# Editing an antibody Fv against Peptidase C39

The target is a bacterial Peptidase C39, possibly a single domain of it: MKQTCLLAILLCLGWTGHPEAEVIEEVPFFEQQRHQCGAAALATVLAYYDRLVPPDQISQEIYNETLRGALLPDLENYAARLGFKTESGQGTLARLKESVLARKPVIVLIDNGVWLASRPHYIVVFGFNEEGFIAHDGNRPAVLIGYEAFQKRWQKMGAPYLLVYP

The starting Fv, with heavy (H:) and light (L:) chains each numbered sequentially: VH: EVQLVQSGAEVKKPGESLKISCKGSGYTSDFRWVGWVRQMPGKGLEWMGMINLGDSETRYSPSFQGQVTISADKSITTAYLQWSSLKASDTAMYYCARAVKINGLYVLIPWGQGTLVTVSS VL: DIVMTQTPLSSPVTLGQPASISCRSSQSLLFSPNNTMLSWLQQRPGQPPRLLIYKVSDRVSGVPDRFSGSGAGTDFTLKISRVEAEDVGVYYCMQSYNDLYTFGGGTKVEIK

Structure prediction before any mutation:
């Protein structure tokens, strides 16, 4: 169907303009509603594996009003209750690349804060090239985040990752 | 160009078993999900369930869970719908359809030509 | 299960005149922003169903632009701006909000 082409990009197929990248194809892009970044990230990975769970449904079960977000263990436990295998912990850049090469998109929690304010934010990493990681980030599909910036923002959160796969 | 070709019409008696097929052609590696739809005479469409041809994962509509068996043979790109004991109320047209991902979301395209199953004494 | 209700059951139309078909779901079909999981199928006499429109308003390649879809949330409409003889058949709405798809009861479009 209308495609193509393109390869192009404009369908959030991953990327255009990122030559020589390793990119997992067909990772969907779901725009995030306010305070839903964890639920949207999990919904994205579940949909990649053909399990459709709306972000609102995930949020209704695991959103924490006091923290104004979802905790990574609650995302992991939700996925496990659906029958998915999970892996989480403190990661490395190499571990993320290994997961992408194995065609497994990775949920990471990075800092999106400015100045002294910390703002935890979930994104879905599904690609990399020689400059950085390619991720769905909020309402921006297939954003390239340079390794230095990524590592700084990720380490500030303790470098957490979540793999969810069948 | 992807096509789905279903097995031919069947005339059966109540209590008999039946297995009908839906074979995909003209496509390669990304044909993952095939669904089954029942249309009773003069009635609308009813979703029965689907199967992933890659790993044989099945998902049944609650109304059809335990009533039919959906299976597949990946080596010949074929999905099957099977009854162990047919009832007169199983008389219907049965369609298969490929579930295609568009940005993680599914649409049913293409559809098979249908298999008419008639169950009568 | 998400119940899909179509009206009218039958829509006899003079050739060249518009037709309008309504579909209502028992809950919102908004999966995520800009992703409302409502499709329209056409079944011509003696033929299998054919996908016309997905995501409320996105026409499948090759579908004439006289077919248009609209709506949001729970209320949806398929319009045929000028019905042609080849448009005779039954039209179904379908939801794919989750893994258990359901269909509307169908609307028969026929030339009077």
């Amino acid at each position: 169907m209308k495609q193509t082409c393109l390869l192009a990009i404009l369908l959030c197929l991953g990327w255009t303009g990122h030559p020589e990248a390793e990119v997992i194809e067909e990772v969907p892009f779901f725009e995030q509603q306010r305070h839903q970044c964890g639920a949207a990230a999990l919904a994205t990975v579940l949909a990649y594996y053909d399990r459709l769970v709306p972000p609102d449904q995930i949020s209704q079960e695991i959103y924490n009003e006091t923290l104004r977000g979802a905790l990574l263990p609650d995302l992991e436990n939700y996925a496990a209750r659906l029958g998915f295998k999970t892996e989480s912990g403190q990661g490395t850049l190499a571990r993320l690349k290994e997961s992408v090469l194995a065609r497994k998109p990775v949920i990471v929690l990075i800092d999106n804060g400015v100045w002294l304010a910390s703002r935890p934010h979930y994104i879905v990493v599904f690609g990399f090239n020689e400059e950085g990681f390619i991720a769905h980030d909020g309402n921006r599909p297939a954003v390239l985040i340079g390794y230095e910036a990524f590592q700084k923002r990720w380490q500030k959160m303790g470098a957490p990752y979540l793999l969810v796969y069948p | 160009e992807v096509q789905l070709v279903q097995s031919g019409a069947e005339v059966k008696k109540p209590g008999e078993s039946l297995k009908i097929s839906c074979k995909g052609s003209g496509y390669t590696s990304d044909f993952r999900w095939v669904g089954w739809v029942r249309q009773m005479p003069g009635k609308g469409l009813e979703w029965m369930g689907m199967i992933n041809l890659g790993d044989s994962e099945t998902r049944y509509s609650p109304s059809f869970q335990g009533q039919v068996t959906i299976s597949a043979d990946k080596s010949i790109t074929t999905a099957y719908l099977q009854w162990s004991s047919l009832k007169a109320s199983d008389t219907a047209m049965y369609y298969c359809a490929r579930a295609v991902k568009i940005n993680g979301l599914y649409v049913l395209i293409p559809w098979g030509q249908g298999t008419l199953v008639t169950v009568s004494s | 299960d998400i119940v899909m209700t179509q009206t009218p059951l039958s829509s006899p139309v003079t050739l060249g005149q518009p037709a309008s078909i309504s579909c209502r779901s028992s809950q919102s079909l908004l999966f995520s922003p800009n992703n409302t999981m409502l499709s329209w199928l056409q079944q011509r006499p003696g033929q299998p169903p054919r996908l016309l429109i997905y995501k409320v308003s996105d026409r499948v390649s090759g579908v004439p632009d006289r077919f248009s879809g609209s709506g949001a949330g729970t209320d949806f409409t398929l319009k045929i701006s000028r019905v042609e003889a080849e448009d005779v058949g039954v039209y179904y709405c379908m939801q794919s909000y989750n893994d258990l798809y359901t269909f509307g009861g169908g609307t028969k479009v026929e030339i009077k």

Every structure and every effect on binding described here is a computed prediction, not a measurement.

## Variant 1

Q: What happens on changing H:asparagine 103 to aspartate and H:leucine 105 to phenylalanine?

A: The modelled interaction gets weaker, so the starting design remains the incumbent. In its CDR-H3, H:Asn103 rests against target Pro28 and hydrogen bonds to the Phe29 backbone, while H:Leu105 lies against target Phe30 and Leu52. The variant cannot be placed reliably. Aspartate adds a charge and lacks asparagine's hydrogen bond donor, which could matter beside a backbone, but the two edits are not separated here.

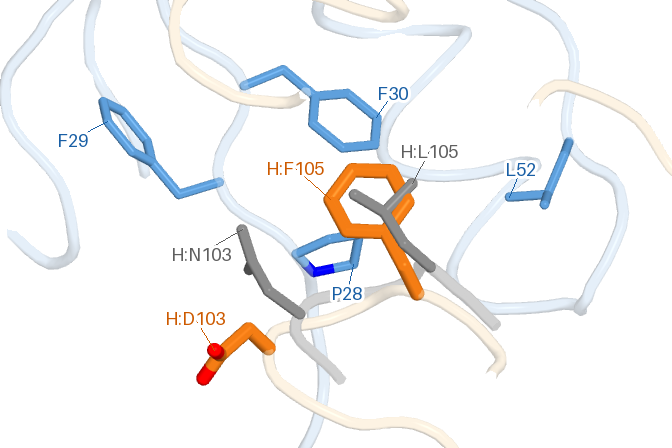
H:Asn103 to aspartate and H:Leu105 to phenylalanine, with old side chains gray, new ones orange, and target Pro28, Phe29, Phe30 and Leu52 blue. The close-ups each come from a single predicted structure, whose polar contacts are dashed; the text follows the consensus of the predictions, so the two can differ.

## Variant 2

Q: How does CDR-H3 respond to H:leucine 105 to tryptophan plus H:tyrosine 106 to phenylalanine?

A: The modelled interaction is about the same, and the incumbent stays. H:Trp105 keeps leucine's contact with target Leu52 but loses Phe30. H:Phe106 still touches target Asp50, though without tyrosine's hydrogen bond to it or its contact with Leu52. Both edits could be neutral, or they could cancel.

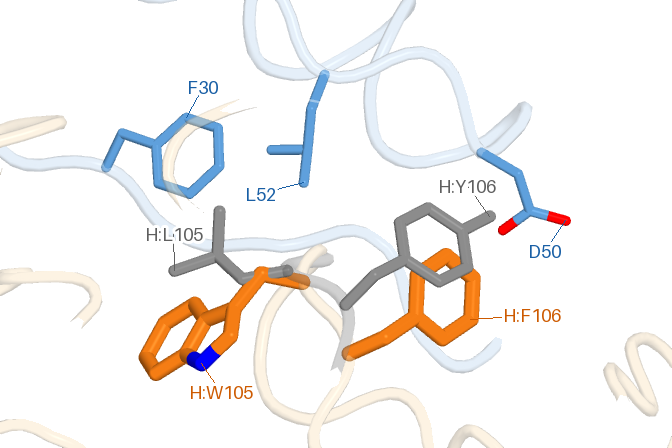
H:Leu105 to tryptophan and H:Tyr106 to phenylalanine, beside target Phe30, Asp50 and Leu52.

## Variant 3

Q: What does H:tyrosine 106 to phenylalanine do alone?

A: It makes the modelled interaction stronger, and this variant becomes the incumbent. The ring still lies against target Asp50 and Leu52, giving up only its hydrogen bond to Asp50. That carboxylate already has partners in H:Trp33 and H:Lys101, so the hydroxyl may not have repaid the cost of taking it out of water. The comparison also suggests that tryptophan at H:105 offset this gain in variant 2.

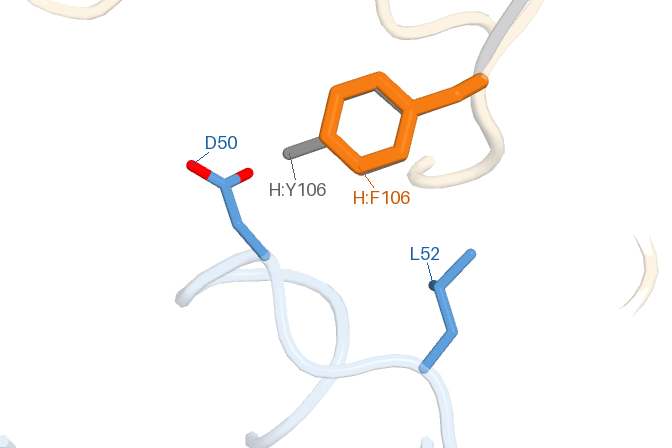
H:Tyr106 to phenylalanine, with target Asp50 and Leu52.

## Variant 4

Q: In CDR-H2, what is the effect of H:arginine 59 to tyrosine?

A: The modelled interaction becomes much weaker, and the edit is dropped. H:Arg59 hydrogen bonds to the backbone of target Asp50, whereas the tyrosine variant has no dependable binding geometry. A rigid, neutral ring probably cannot stand in for the reach and hydrogen bond donors of a flexible, positively charged arginine.

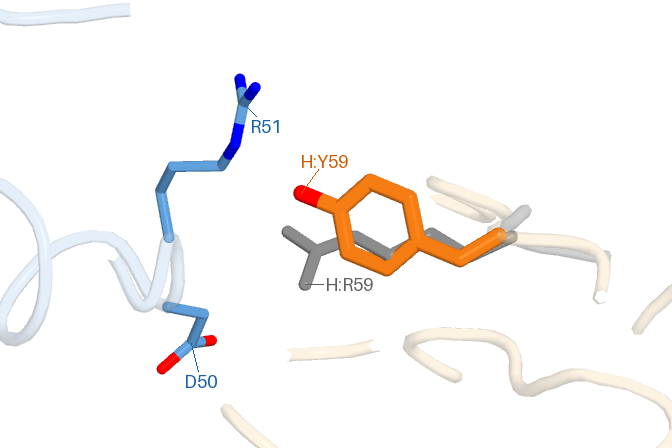
H:Arg59 to tyrosine, near target Asp50 and Arg51.

## Variant 5

Q: What comes of H:asparagine 103 to valine together with H:glycine 104 to isoleucine?

A: A far weaker modelled interaction results, so neither edit is kept. In the incumbent's CDR-H3, H:Asn103 bonds to the target Phe29 backbone, and H:Gly104 just grazes target Pro28, Ala47 and Leu52. The new contacts are too uncertain to describe. Valine's side chain cannot hydrogen bond, and isoleucine may crowd the target or strain a bend that glycine allows. Either could be responsible.

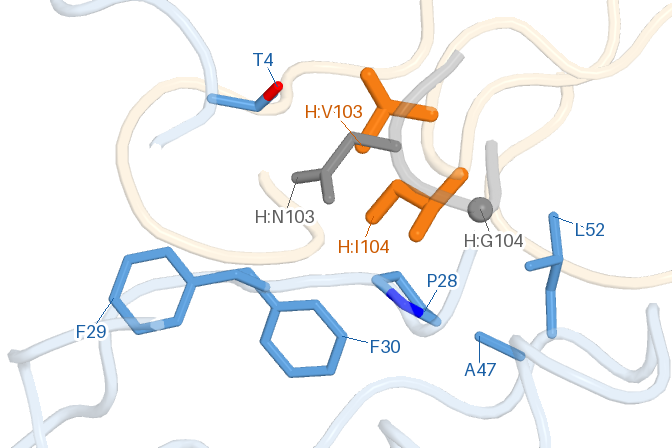
H:Asn103 to valine and H:Gly104 to isoleucine, among target residues including Pro28, Phe29, Ala47 and Leu52.

## Variant 6

Q: How does H:asparagine 103 to methionine fare alongside L:phenylalanine 31 to isoleucine?

A: The modelled interaction is much weaker than the incumbent's, and the pair is discarded. L:Phe31, in CDR-L1, spreads across a hydrophobic target patch made of Phe30, Leu52, Val53, Pro54 and Pro55. Isoleucine is also greasy but lacks the broad, flat face, and methionine cannot reproduce asparagine's hydrogen bonding. With no trustworthy placement for the variant, both explanations remain inferences.

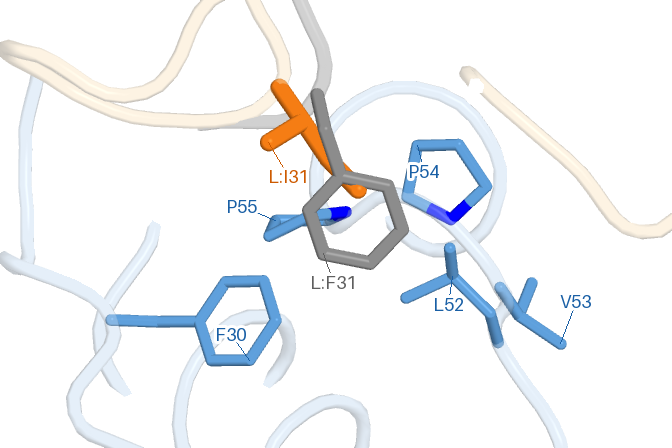
L:Phe31 to isoleucine, with target Phe30, Leu52, Val53, Pro54 and Pro55.

## Variant 7

Q: What follows from combining H:lysine 101 to arginine, H:phenylalanine 106 to arginine and L:phenylalanine 31 to isoleucine?

A: The modelled interaction weakens sharply, leaving the incumbent in place. H:Lys101, in CDR-H3, forms a salt bridge with target Asp50 and a hydrogen bond to the Tyr48 backbone, while both phenylalanines touch target Leu52. The variant settles into no convincing arrangement. Losing the rings may outweigh any extra attraction to Asp50, or the bulkier arginine may fit poorly at H:101, but no edit can be singled out.

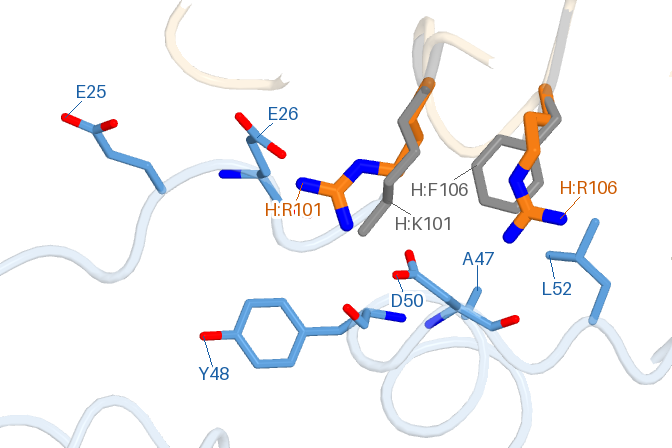
H:Lys101 to arginine and H:Phe106 to arginine, laid onto the earlier design's pose, near target Ala47, Tyr48, Asp50 and Leu52.

## Variant 8

Q: What about L:leucine 30 to glutamate, L:methionine 37 to leucine and L:aspartate 99 to glutamate?

A: The modelled interaction gets stronger, and all three edits carry forward. None of the old residues had a steady hold on the target. Now L:Glu99, in CDR-L3, forms a salt bridge with target Arg51, plausibly because glutamate reaches one carbon farther than aspartate. In CDR-L1, L:Glu30 brushes target Gln33 and Asp56, while L:Leu37 makes no consistent contact. The salt bridge is the most visible explanation, though it is not tested alone.

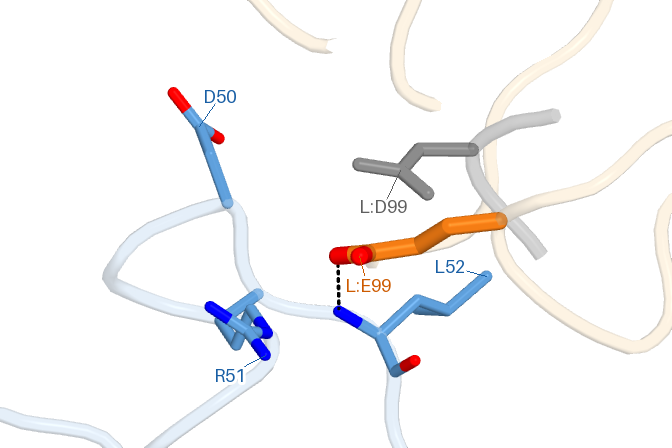
L:Asp99 to glutamate, with target Asp50, Arg51 and Leu52.

## Variant 9

Q: Where do H:serine 29 to glycine and H:leucine 105 to phenylalanine take the design?

A: They give a stronger modelled interaction and a new incumbent. H:Phe105 touches target Phe30 and Leu52, as leucine did, and its ring may cover them more fully. Position H:29, in CDR-H1, has no stable target contact before or after, although glycine could alter the loop, so the credit stays with the pair. In hindsight, aspartate at H:103 looks the likelier problem in variant 1.

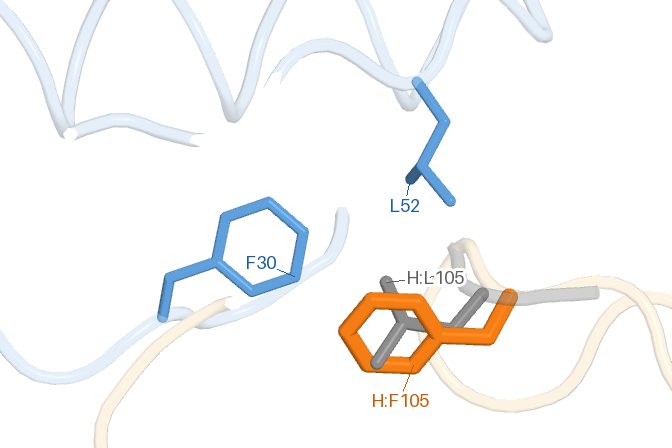
H:Leu105 to phenylalanine, beside target Phe30 and Leu52.

## Variant 10

Q: What does L:phenylalanine 31 to serine do?

A: The modelled interaction gets far weaker, so phenylalanine stays. A small polar side chain replaces the ring that covered target Phe30 and Leu52 through Pro55, and the binder's position becomes uncertain. Because this edit comes alone, it is direct evidence that L:Phe31 matters in the predictions, probably by burying that hydrophobic patch.

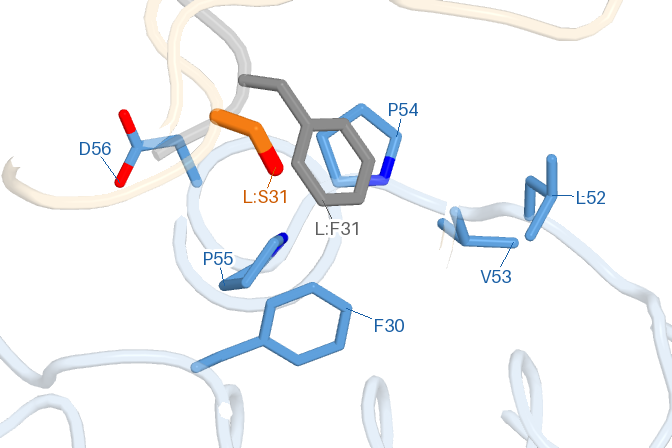
L:Phe31 to serine, with target Phe30 and Leu52 through Asp56.

## Variant 11

Q: How do H:tryptophan 33 to tyrosine and L:proline 33 to glutamine play out?

A: Together they weaken the modelled interaction and are set aside. In CDR-H1, H:Tyr33 touches and hydrogen bonds to target Asp50, just as tryptophan did. In CDR-L1, proline lay against target Glu31 and Gln33; the new glutamine keeps the Glu31 contact and adds a hydrogen bond there, but loses target Gln33. That loss, a looser loop or the smaller ring at H:33 could account for the result.

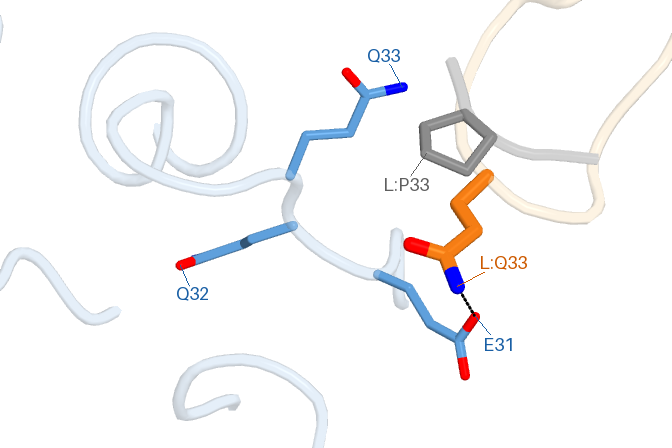
L:Pro33 to glutamine, next to target Glu31, Gln32 and Gln33.

## Variant 12

Q: What is the result of H:valine 100 to leucine with L:asparagine 98 to threonine?

A: The modelled interaction grows stronger, and both edits join the incumbent. Neither position, in CDR-H3 and CDR-L3 respectively, touches the target consistently before or after. Nearby, H:Lys101 loses some packing against target Asp50 while keeping its salt bridge. The contacts do not explain the gain, though a change in how the loops are supported is possible.

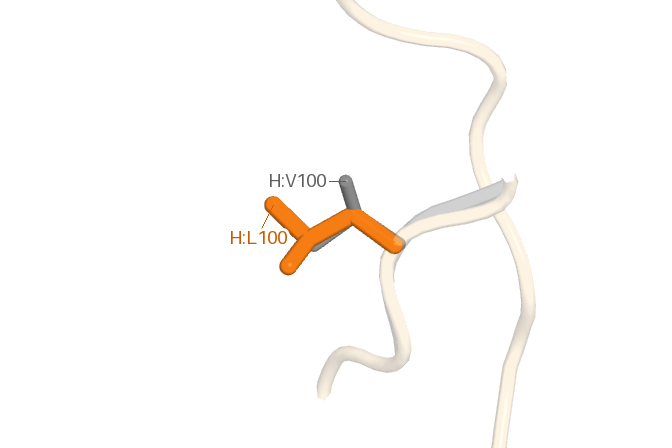
H:Val100 to leucine, with no target residue close enough to be drawn.

## Variant 13

Q: What happens with H:phenylalanine 31 to leucine and L:proline 33 to isoleucine?

A: The modelled interaction is essentially unchanged, so the incumbent holds. Neither side chain at H:31, in CDR-H1, engages the target steadily. L:Ile33 rests against target Glu31 and Gln33 as proline does, which suggests that another nonpolar side chain can serve here.

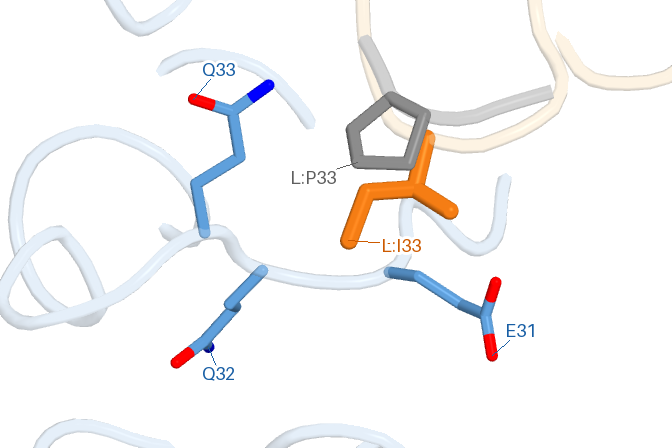
L:Pro33 to isoleucine, with target Glu31, Gln32 and Gln33.

## Variant 14

Q: What if L:proline 33 to isoleucine is paired with H:threonine 28 to isoleucine?

A: This pairing makes the modelled interaction weaker and is not kept. L:Ile33 now touches target Glu31 but misses Gln33. Position H:28, in CDR-H1, has no lasting target contact with either side chain, although nearby H:Arg32 gains a salt bridge to target Glu26. Given variant 13, a shift in CDR-H1 may be involved, but the contacts leave the cause unclear. A new salt bridge evidently does not guarantee a predicted gain.

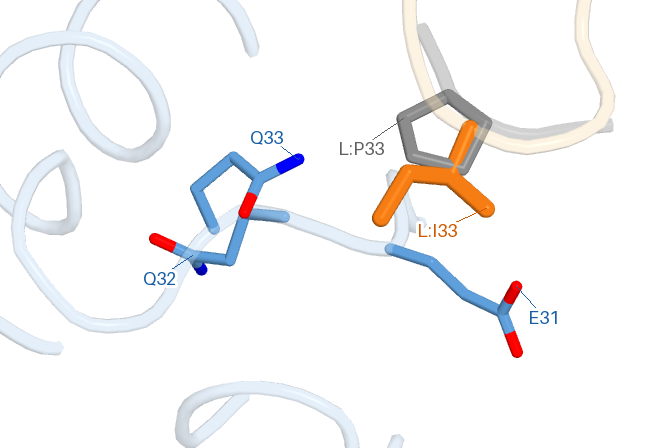
L:Pro33 to isoleucine in this variant, beside target Glu31, Gln32 and Gln33.

## What this target wants from a binder

The best design is variant 12, with a confidently predicted interface and a much stronger modelled interaction than the start. It carries H:Gly29, H:Leu100, H:Phe105, H:Phe106, L:Glu30, L:Leu37, L:Thr98 and L:Glu99.

Its sequence: VH: EVQLVQSGAEVKKPGESLKISCKGSGYTGDFRWVGWVRQMPGKGLEWMGMINLGDSETRYSPSFQGQVTISADKSITTAYLQWSSLKASDTAMYYCARALKINGFFVLIPWGQGTLVTVSS VL: DIVMTQTPLSSPVTLGQPASISCRSSQSLEFSPNNTLLSWLQQRPGQPPRLLIYKVSDRVSGVPDRFSGSGAGTDFTLKISRVEAEDVGVYYCMQSYTELYTFGGGTKVEIK

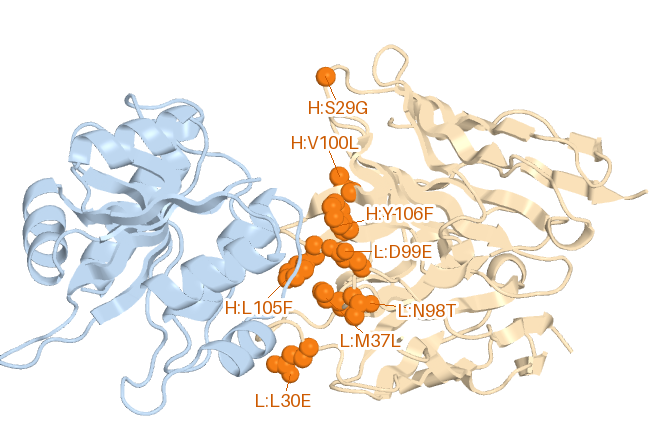
The whole final complex, with the target pale blue, the binder pale orange and the side chains that differ from the start as orange spheres.

The predictions favor phenylalanine on the hydrophobic surface around target Phe30 and Leu52, most clearly at L:31 and, with less direct evidence, at H:105. L:Tyr97 adds a ring against target Pro54.

Target Asp50 is the polar center. The favored design gives it a positive charge from H:Lys101, a hydrogen bond from H:Trp33, a backbone hydrogen bond from H:Arg59 and a plain aromatic ring from H:Phe106. Farther out, H:Asn103 bonds to the target Phe29 backbone, L:Pro33 and L:Asn34 meet target Glu31, and L:Glu99 reaches target Arg51.

The predictions argue most clearly against serine at L:31 and tyrosine at H:59, and they prefer to avoid tryptophan at H:105. Every variant that replaces H:Asn103 or puts isoleucine at L:31 also has a weaker modelled interaction, though always in company with other edits. Positions without steady target contacts are worth exploring, since they feature in most of the predicted gains.